A leucine at the start of a helix, just past a short acidic loop, lay in the middle of the site in this study. It belonged to an ArsR family transcriptional regulator from an unclassified Aquabacterium, and the binder facing it was a 123-residue nanobody. Every structure and every verdict on binding here came from computation, not from experiment.

Target sequence: MNVSASVAKIVGVLSCYLRQNPLASDTLVGIAQWWLKSDEVSLVDLAHALKQMEQAGVIEASNAADGQVRYRRTGLNAKVDEALDRFIADS

Starting nanobody: QVQLQESGGGLVQAGGSLRLSCAASGRTSSINLVGWFRQAPGKEREFVTAINVVDLATNYADSVKGRFTISRDNAKNTAYLQMNSLKPEDTAVYYCAGTGRIRARRPEEYKYWGQGTQVTVSS

The two are predicted to dock like this:
């Protein structure tokens, strides 16, 4: 399965961010603005990157009381750390 | 590139309704927001509404809240503007616009523009 170069870059940046900020949690738009520091990243590509990381078990989505979906890393353990490190190395 | 094509404009009596469509084609992955602006004679182009193409979050100008509704069919790359309880003050050329920005309300923040469709509301 081929992964877009843009999506792979986003996965790497998100993984690096979550290694440095293990308690971070934000919405799709918040991730673009604060984790990627971009006001023009493709939100379609970001959504694909988050889905890939969710399928790999490193990110989870939850519904907040205000109806917004927020994303955070699934755990603070070595297994999740190693998966994030693999994404960084592969990016 | 992205092309935007509006449709659905026309003449309607005050209190009536119209539905505008904006079909997007081309490299649509470069768009994060699709919206509508309008320009009445002698006035500057003003923001009406926009929708985020991924999370479908919407933003409305105060003057149209409760009367206008934006929606999107992602399979068709088409945004719709349902305009209810129309007033003569809504008379304007309505422009569909698209941007790669994540937040944008000003016309200069929108890169892609349709040709415009006339909406005329008679008393």
């Amino acid at each position: 399965m081929n992964v877009s170069a843009s999506v792979a870059k986003i996965v790497g940046v998100l993984s690096c961010y979550l290694r440095q900020n293990p308690l971070a949690s934000d919405t799709l738009v918040g991730i673009a603005q604060w984790w990627l520091k971009s006001d023009e990243v493709s939100l379609v590509d970001l959504a694909h990157a988050l889905k890939q990381m969710e399928q790999a078990g490193v990110i989870e989505a939850s519904n907040a009381a205000d109806g917004q979906v927020r994303y955070r890393r699934t755990g603070l353990n070595a297994k999740v750390d190693e998966a994030l490190d693999r994404f960084i190395a592969d990016s | 590139q992205v092309q935007l094509q509006e449709s659905g404009g026309g003449l309607v009596q005050a209190g009536g309704s119209l539905r505008l469509s904006c079909a997007a084609s081309g490299r649509t992955s470069s768009i994060n927001l699709v919206g509508w602006f309008r320009q009445a004679p002698g006035k500057e182009r003003e923001f009406v509404t926009a929708i985020n193409v991924v999370d479908l979050a919407t933003n409305y100008a105060d003057s149209v809240k409760g009367r206008f509704t934006i929606s999107r069919d992602n399979a068709k790359n088409t945004a719709y503007l349902q305009m209810n309880s129309l007033k003569p003050e809504d008379t304007a050329v309505y422009y569909c616009a698209g941007t790669g920005r994540i937040r944008a309300r000003r016309p200069e923040e929108y890169k892609y523009w349709g040709q415009g469709t006339q909406v005329t509301v008679s008393s």

Residues are numbered sequentially along each chain, not by an antibody scheme. The leucine was target L43, the loop ran from S38 to S42, and a neighbouring helix supplied L28, V29, A32 and Q33. The nanobody approached with S29 and N32 from CDR1, V54 from CDR2, and R101 and I102 from CDR3. Each step altered the best design so far, called the baseline.

The first step, N32->S in the binder's CDR1, greatly decreased the predicted affinity. The asparagine had hydrogen-bonded to the backbone of target V41 and L43 while resting against L43. With serine, no reliable bound arrangement emerged. A hydroxyl on a shorter side chain probably could not reproduce the bonds made by the amide.

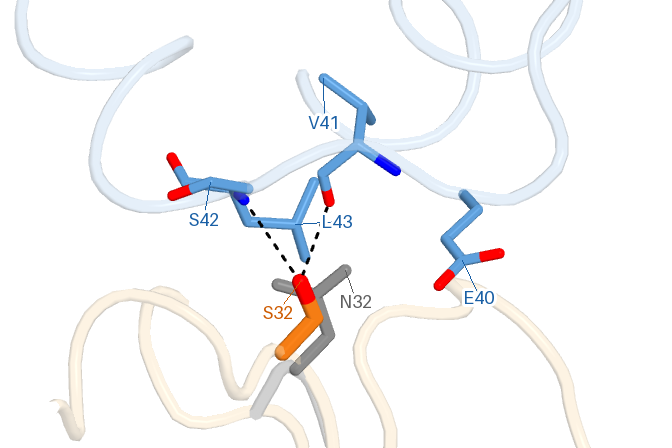
The binder's N32->S swap beside target E40, V41, S42 and L43, with the old side chain gray, the new one orange and target residues blue, as in all close-ups. Throughout, dashed lines are the polar contacts of just the one model drawn; only those that persist from model to model count as bonds in the text.

The next swap, G100->D in CDR3, read as a probable large loss in computed affinity. The glycine had only grazed target D39 and E40, and the variant could not be placed on the target with any certainty. Aspartate added both bulk and negative charge beside an acidic loop, and either could have been responsible.

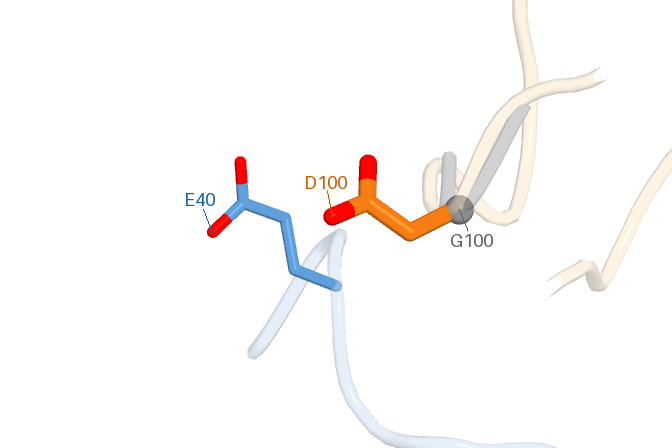
The binder's G100->D swap, shown with target E40.

Set against the baseline, the N32->R variant ranked far lower for predicted binding. The asparagine's bonds to the target backbone gave way to a complex too uncertain to interpret. A positive charge might seem suited to an acidic neighbourhood, but this position had addressed main-chain atoms at close range, and arginine was presumably too long for that job.

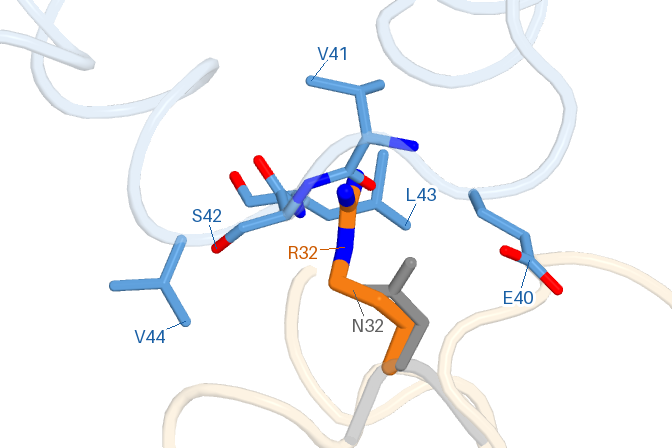
The N32->R variant laid onto the earlier design's pose, with target residues E40 to V44.

With N32->Q, modelled binding came out much weaker than for the baseline. Glutamine kept the amide that had bonded to target V41 and L43 and added just one methylene, yet no dependable pose was found. Hydrogen bonds are sensitive to distance and angle, so the same group on a longer tether may have missed its partners.

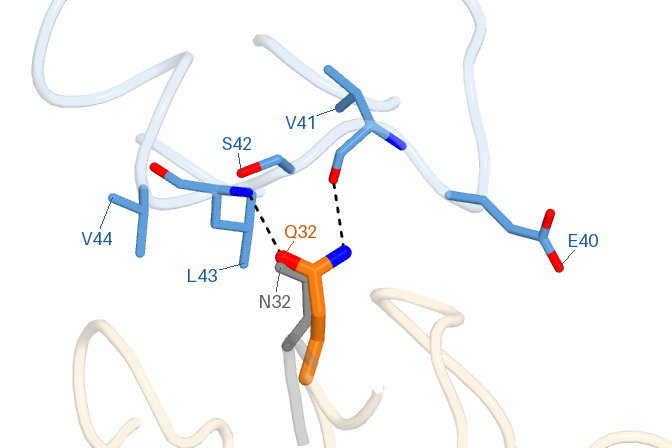
The binder's N32->Q swap, shown with target residues E40 to V44.

The joint effect of N32->L and R101->K on predicted binding was strongly negative. Binder R101 had formed a salt bridge with target D39 and leaned on E40, and the double variant had no trustworthy pose. Leucine resembles asparagine in outline but has no side-chain hydrogen-bonding groups, while lysine keeps arginine's charge without its broad guanidinium. The earlier results cast suspicion on position 32, though the swaps were not separated.

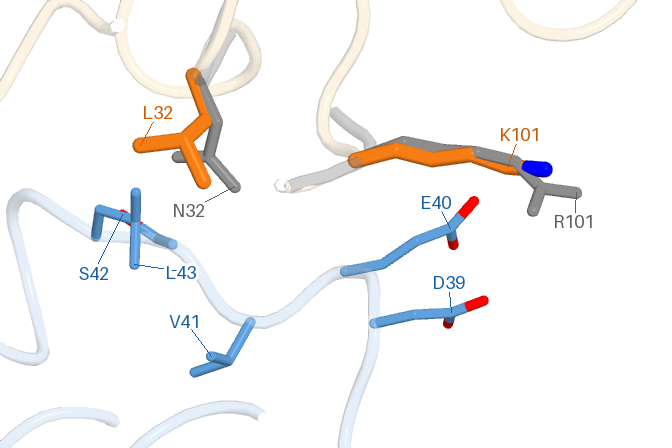
The N32->L and R101->K variant laid onto the earlier design's pose, with target residues D39 to L43.

Elsewhere in CDR1, the S29->N swap increased the nanobody's predicted affinity. Serine had made a backbone hydrogen bond with target S42. Asparagine preserved it and also packed against V44, at the start of the adjoining helix. The gain plausibly came from covering more of the target without disturbing an existing bond. This variant became the baseline.

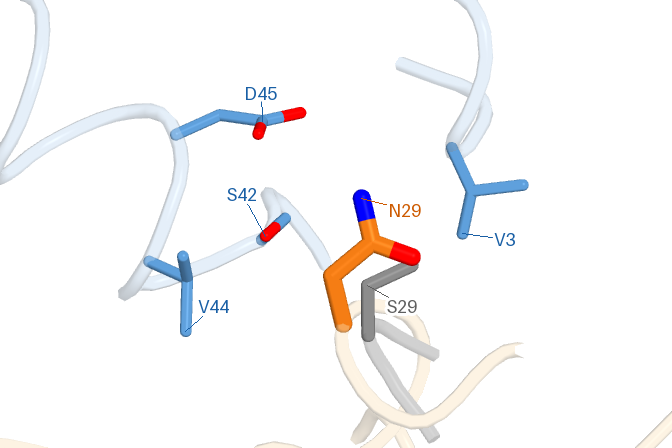
The binder's S29->N swap, shown with target V3, S42, V44 and D45.

On this new background, N32->Q looked like a large loss in computed affinity. Binder N32 had been lying against target S42 as well as L43, still bonded to the backbone of V41 and L43. Glutamine again left the placement unresolved, so the nearby N29 had evidently not made a longer amide acceptable.

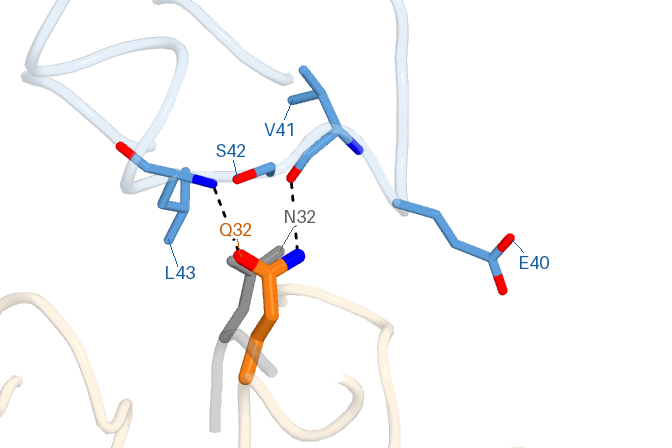
The N32->Q swap in the binder carrying N29, shown with target E40, V41, S42 and L43.

Compared with the baseline, the CDR2 variant V54->W ranked far lower in predicted binding. Valine had nestled against target L28, L43 and V44, a hydrophobic patch shared between two helices. With tryptophan there was no credible complex. The indole was suitably nonpolar, but probably too large for a space that a small branched side chain already fitted.

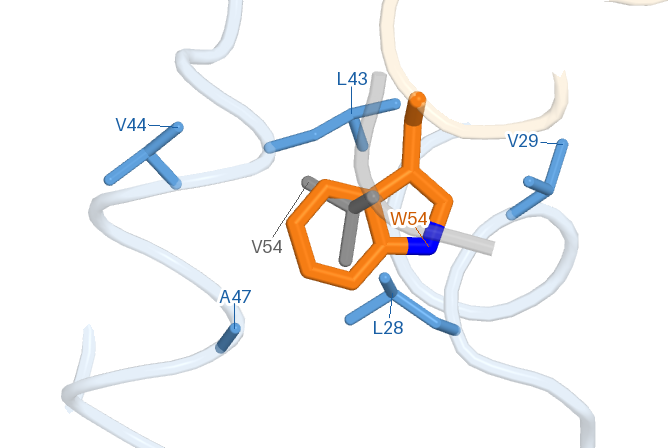
The binder's V54->W swap, shown with target L28, V29, L43, V44 and A47.

With S30->V in CDR1, expected binding came out about equal to the baseline. Neither serine nor valine made lasting contact with the target, so the added hydrophobic surface apparently had nothing to work on, even next door to binder N29. The swap was not carried forward.

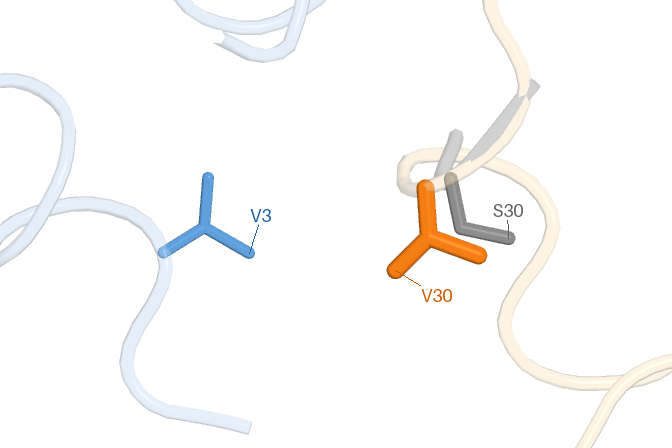
The binder's S30->V swap, shown with target V3.

Together, S30->A and D55->L had a positive effect on predicted binding. Position 30 stayed out of steady contact. In CDR2, D55 had merely brushed target V29, whereas L55 packed against L28. Farther off, binder R101 gained a salt bridge with target E40, and binder R103 lost a hydrogen bond to target Q33. Replacing a carboxylate with a nonpolar side chain beside a hydrophobic patch was the likelier source of the gain, but neither swap was tested alone. Both entered the baseline.

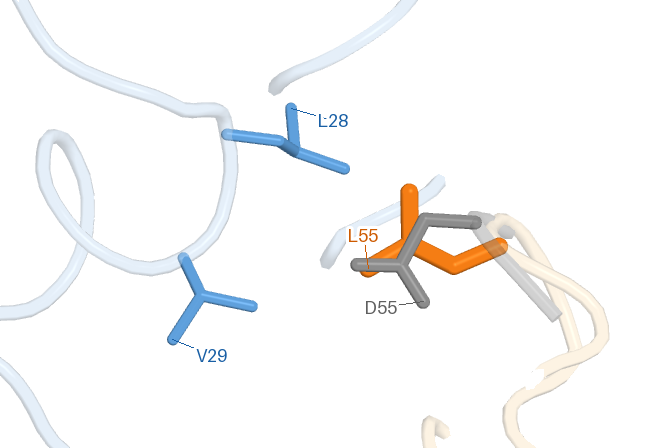
The binder's D55->L swap, shown with target L28 and V29.

Made in this updated nanobody, G100->D sharply decreased the predicted affinity. Where glycine had hardly met the target loop, aspartate pressed against E40 and brought like charges together. Its neighbours suffered too: binder R101 lost its packing and salt bridge with target E40, and binder I102 lost its main-chain hydrogen bond with target D39. Repulsion and crowding probably combined to unseat this stretch of CDR3.

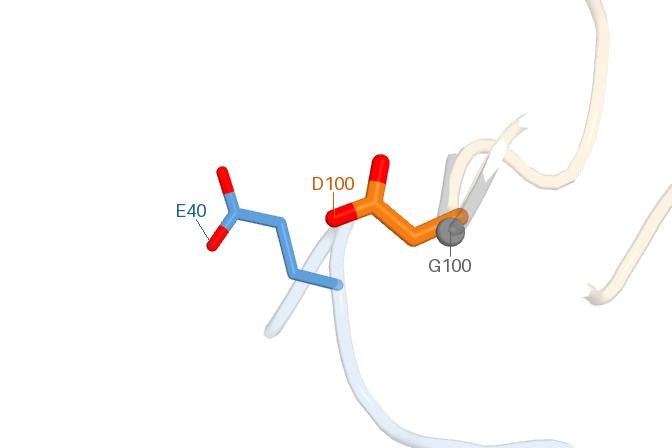
The G100->D swap in the binder carrying N29, A30 and L55, shown with target E40.

The CDR3 swap I102->P appeared to be a large loss in modelled affinity. Isoleucine had packed against target V29, D39 and L43 and shared a backbone-to-backbone hydrogen bond with D39. Proline retained only the contact with V29. Its ring offers little reach, has no backbone NH to donate and restricts the loop's shape, so it likely gave up both packing and bonding with nothing in return.

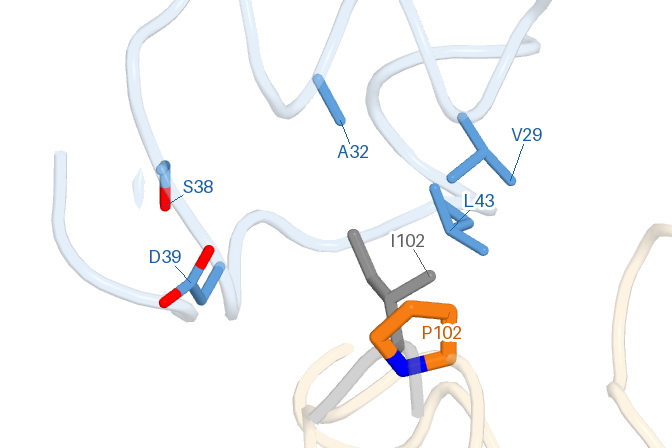
The binder's I102->P swap, shown with target V29, A32, S38, D39 and L43.

A variant carrying N29->L and G100->A ranked far below the baseline for predicted binding. Binder N29 had by then added a hydrogen bond to target D45 to its contacts with S42 and V44, and leucine kept only the packing on V44. Alanine at 100 pushed against target E40, while binder R101 lost its hold on E40 and binder I102 its backbone bond to D39. Those CDR3 losses matched the ones seen with aspartate, hinting that even an uncharged methyl was intrusive, but the blame could not be divided between the swaps.

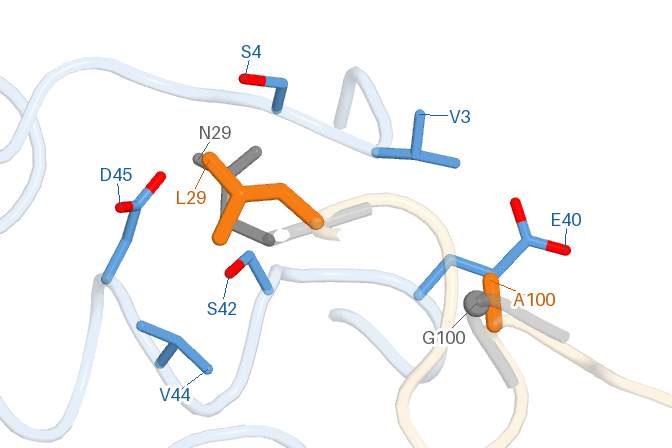
The binder's N29->L and G100->A swaps, shown with target V3, S4, E40, S42, V44 and D45.

With G100->S alone, computed binding came out weaker than for the baseline, though the drop was smaller than with aspartate. Serine, like glycine, scarcely touched target D39 and E40, yet binder R101 again lost its packing and salt bridge with E40. Charge therefore could not be the whole story at this position. Glycine probably gave CDR3 a closeness of approach, or a backbone shape, that side chains disturbed.

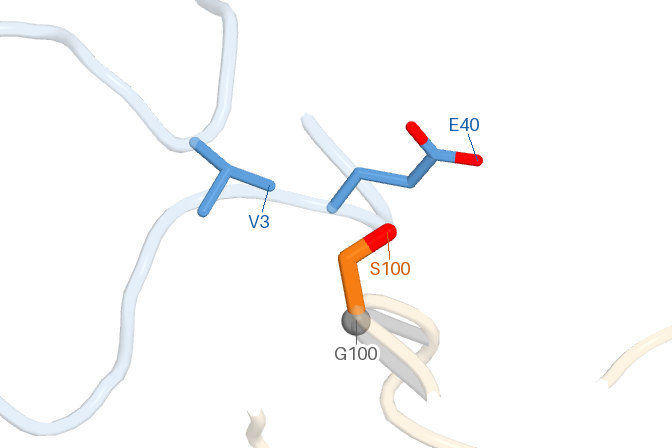
The binder's G100->S swap, shown with target V3 and E40.

The combined effect of N32->D and I102->H on predicted binding was strongly negative. Both original residues had touched target L43 and bonded to the backbone in or beside the loop, and without them no convincing pose remained. Aspartate has asparagine's shape but lacks its donor NH2 and brings a charge, while histidine is more polar than isoleucine. Either swap, or both, could have done the damage.

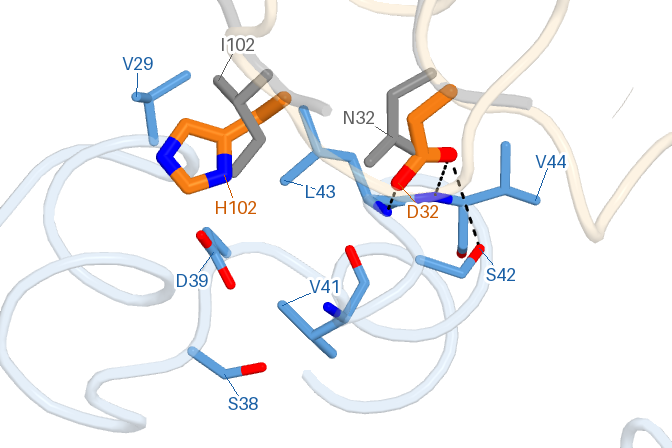
The binder's N32->D and I102->H swaps, shown with target V29, S38, D39, V41, S42, L43 and V44.

The I102->Y swap increased the nanobody's predicted affinity. Tyrosine kept isoleucine's packing against target V29, D39 and L43 and extended it to A32, Q33, S38 and E40. The main-chain pairing with D39 gave way to hydrogen bonds with the backbone of S38, E40 and V41. Binder N29 lost its packing on target V44, and binder R101 its packing and salt bridge with target E40. A broad ring tipped with a hydroxyl seemed to repay those losses by engaging helix and loop at once, and the swap was kept.

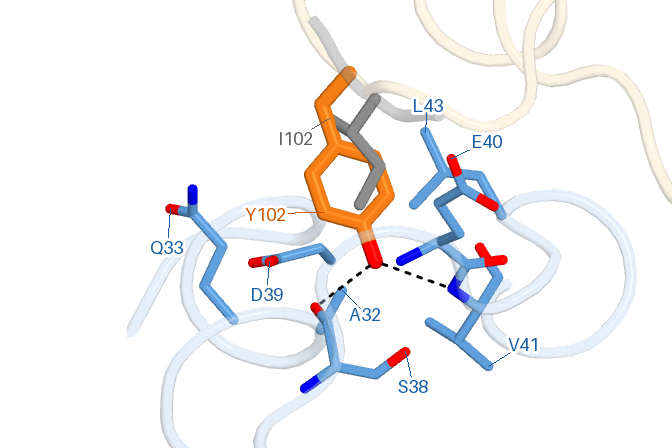
The binder's I102->Y swap, shown with target A32, Q33, S38, D39, E40, V41 and L43.

The best design overall thus carried S29->N, S30->A, D55->L and I102->Y. Its predicted binding was far better than that of the starting nanobody, and its interface was modelled with confidence.

Final nanobody: QVQLQESGGGLVQAGGSLRLSCAASGRTNAINLVGWFRQAPGKEREFVTAINVVLLATNYADSVKGRFTISRDNAKNTAYLQMNSLKPEDTAVYYCAGTGRYRARRPEEYKYWGQGTQVTVSS

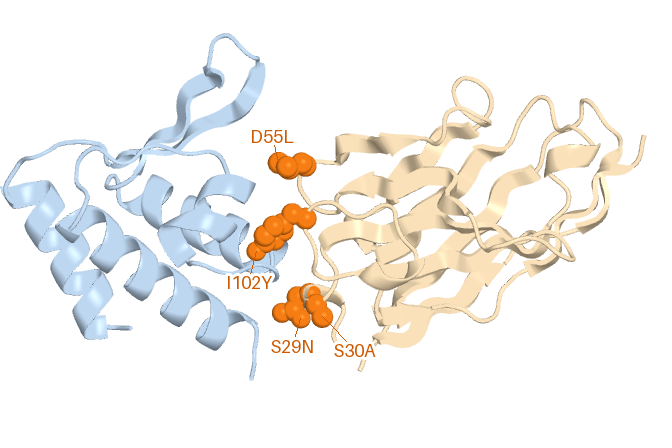
The whole final complex, with the target pale blue, the binder pale orange and the side chains that differ from the start as orange spheres.

For this target, the predictions favored a binder that hydrogen-bonded to the exposed backbone from S38 to L43 while covering the hydrophobic surface beside it. In CDR1, that meant asparagine at 32, whose short amide met the main chain of target V41 and L43, and asparagine at 29, bonded to target S42 and D45. In CDR2, it meant modest aliphatic side chains: valine at 54 against target L28, L43 and V44 and, on less direct evidence, leucine at 55 against L28. In CDR3, it meant glycine at 100 and tyrosine at 102, which combined broad packing with backbone hydrogen bonds. Position 30 appeared to matter little, and the salt bridge from binder R101 to target E40 could be traded away.

The predictions argued against shortening or lengthening the side chain at 32, a bulky aromatic at 54, proline at 102, and adding a side chain at 100, especially an acidic one facing target E40.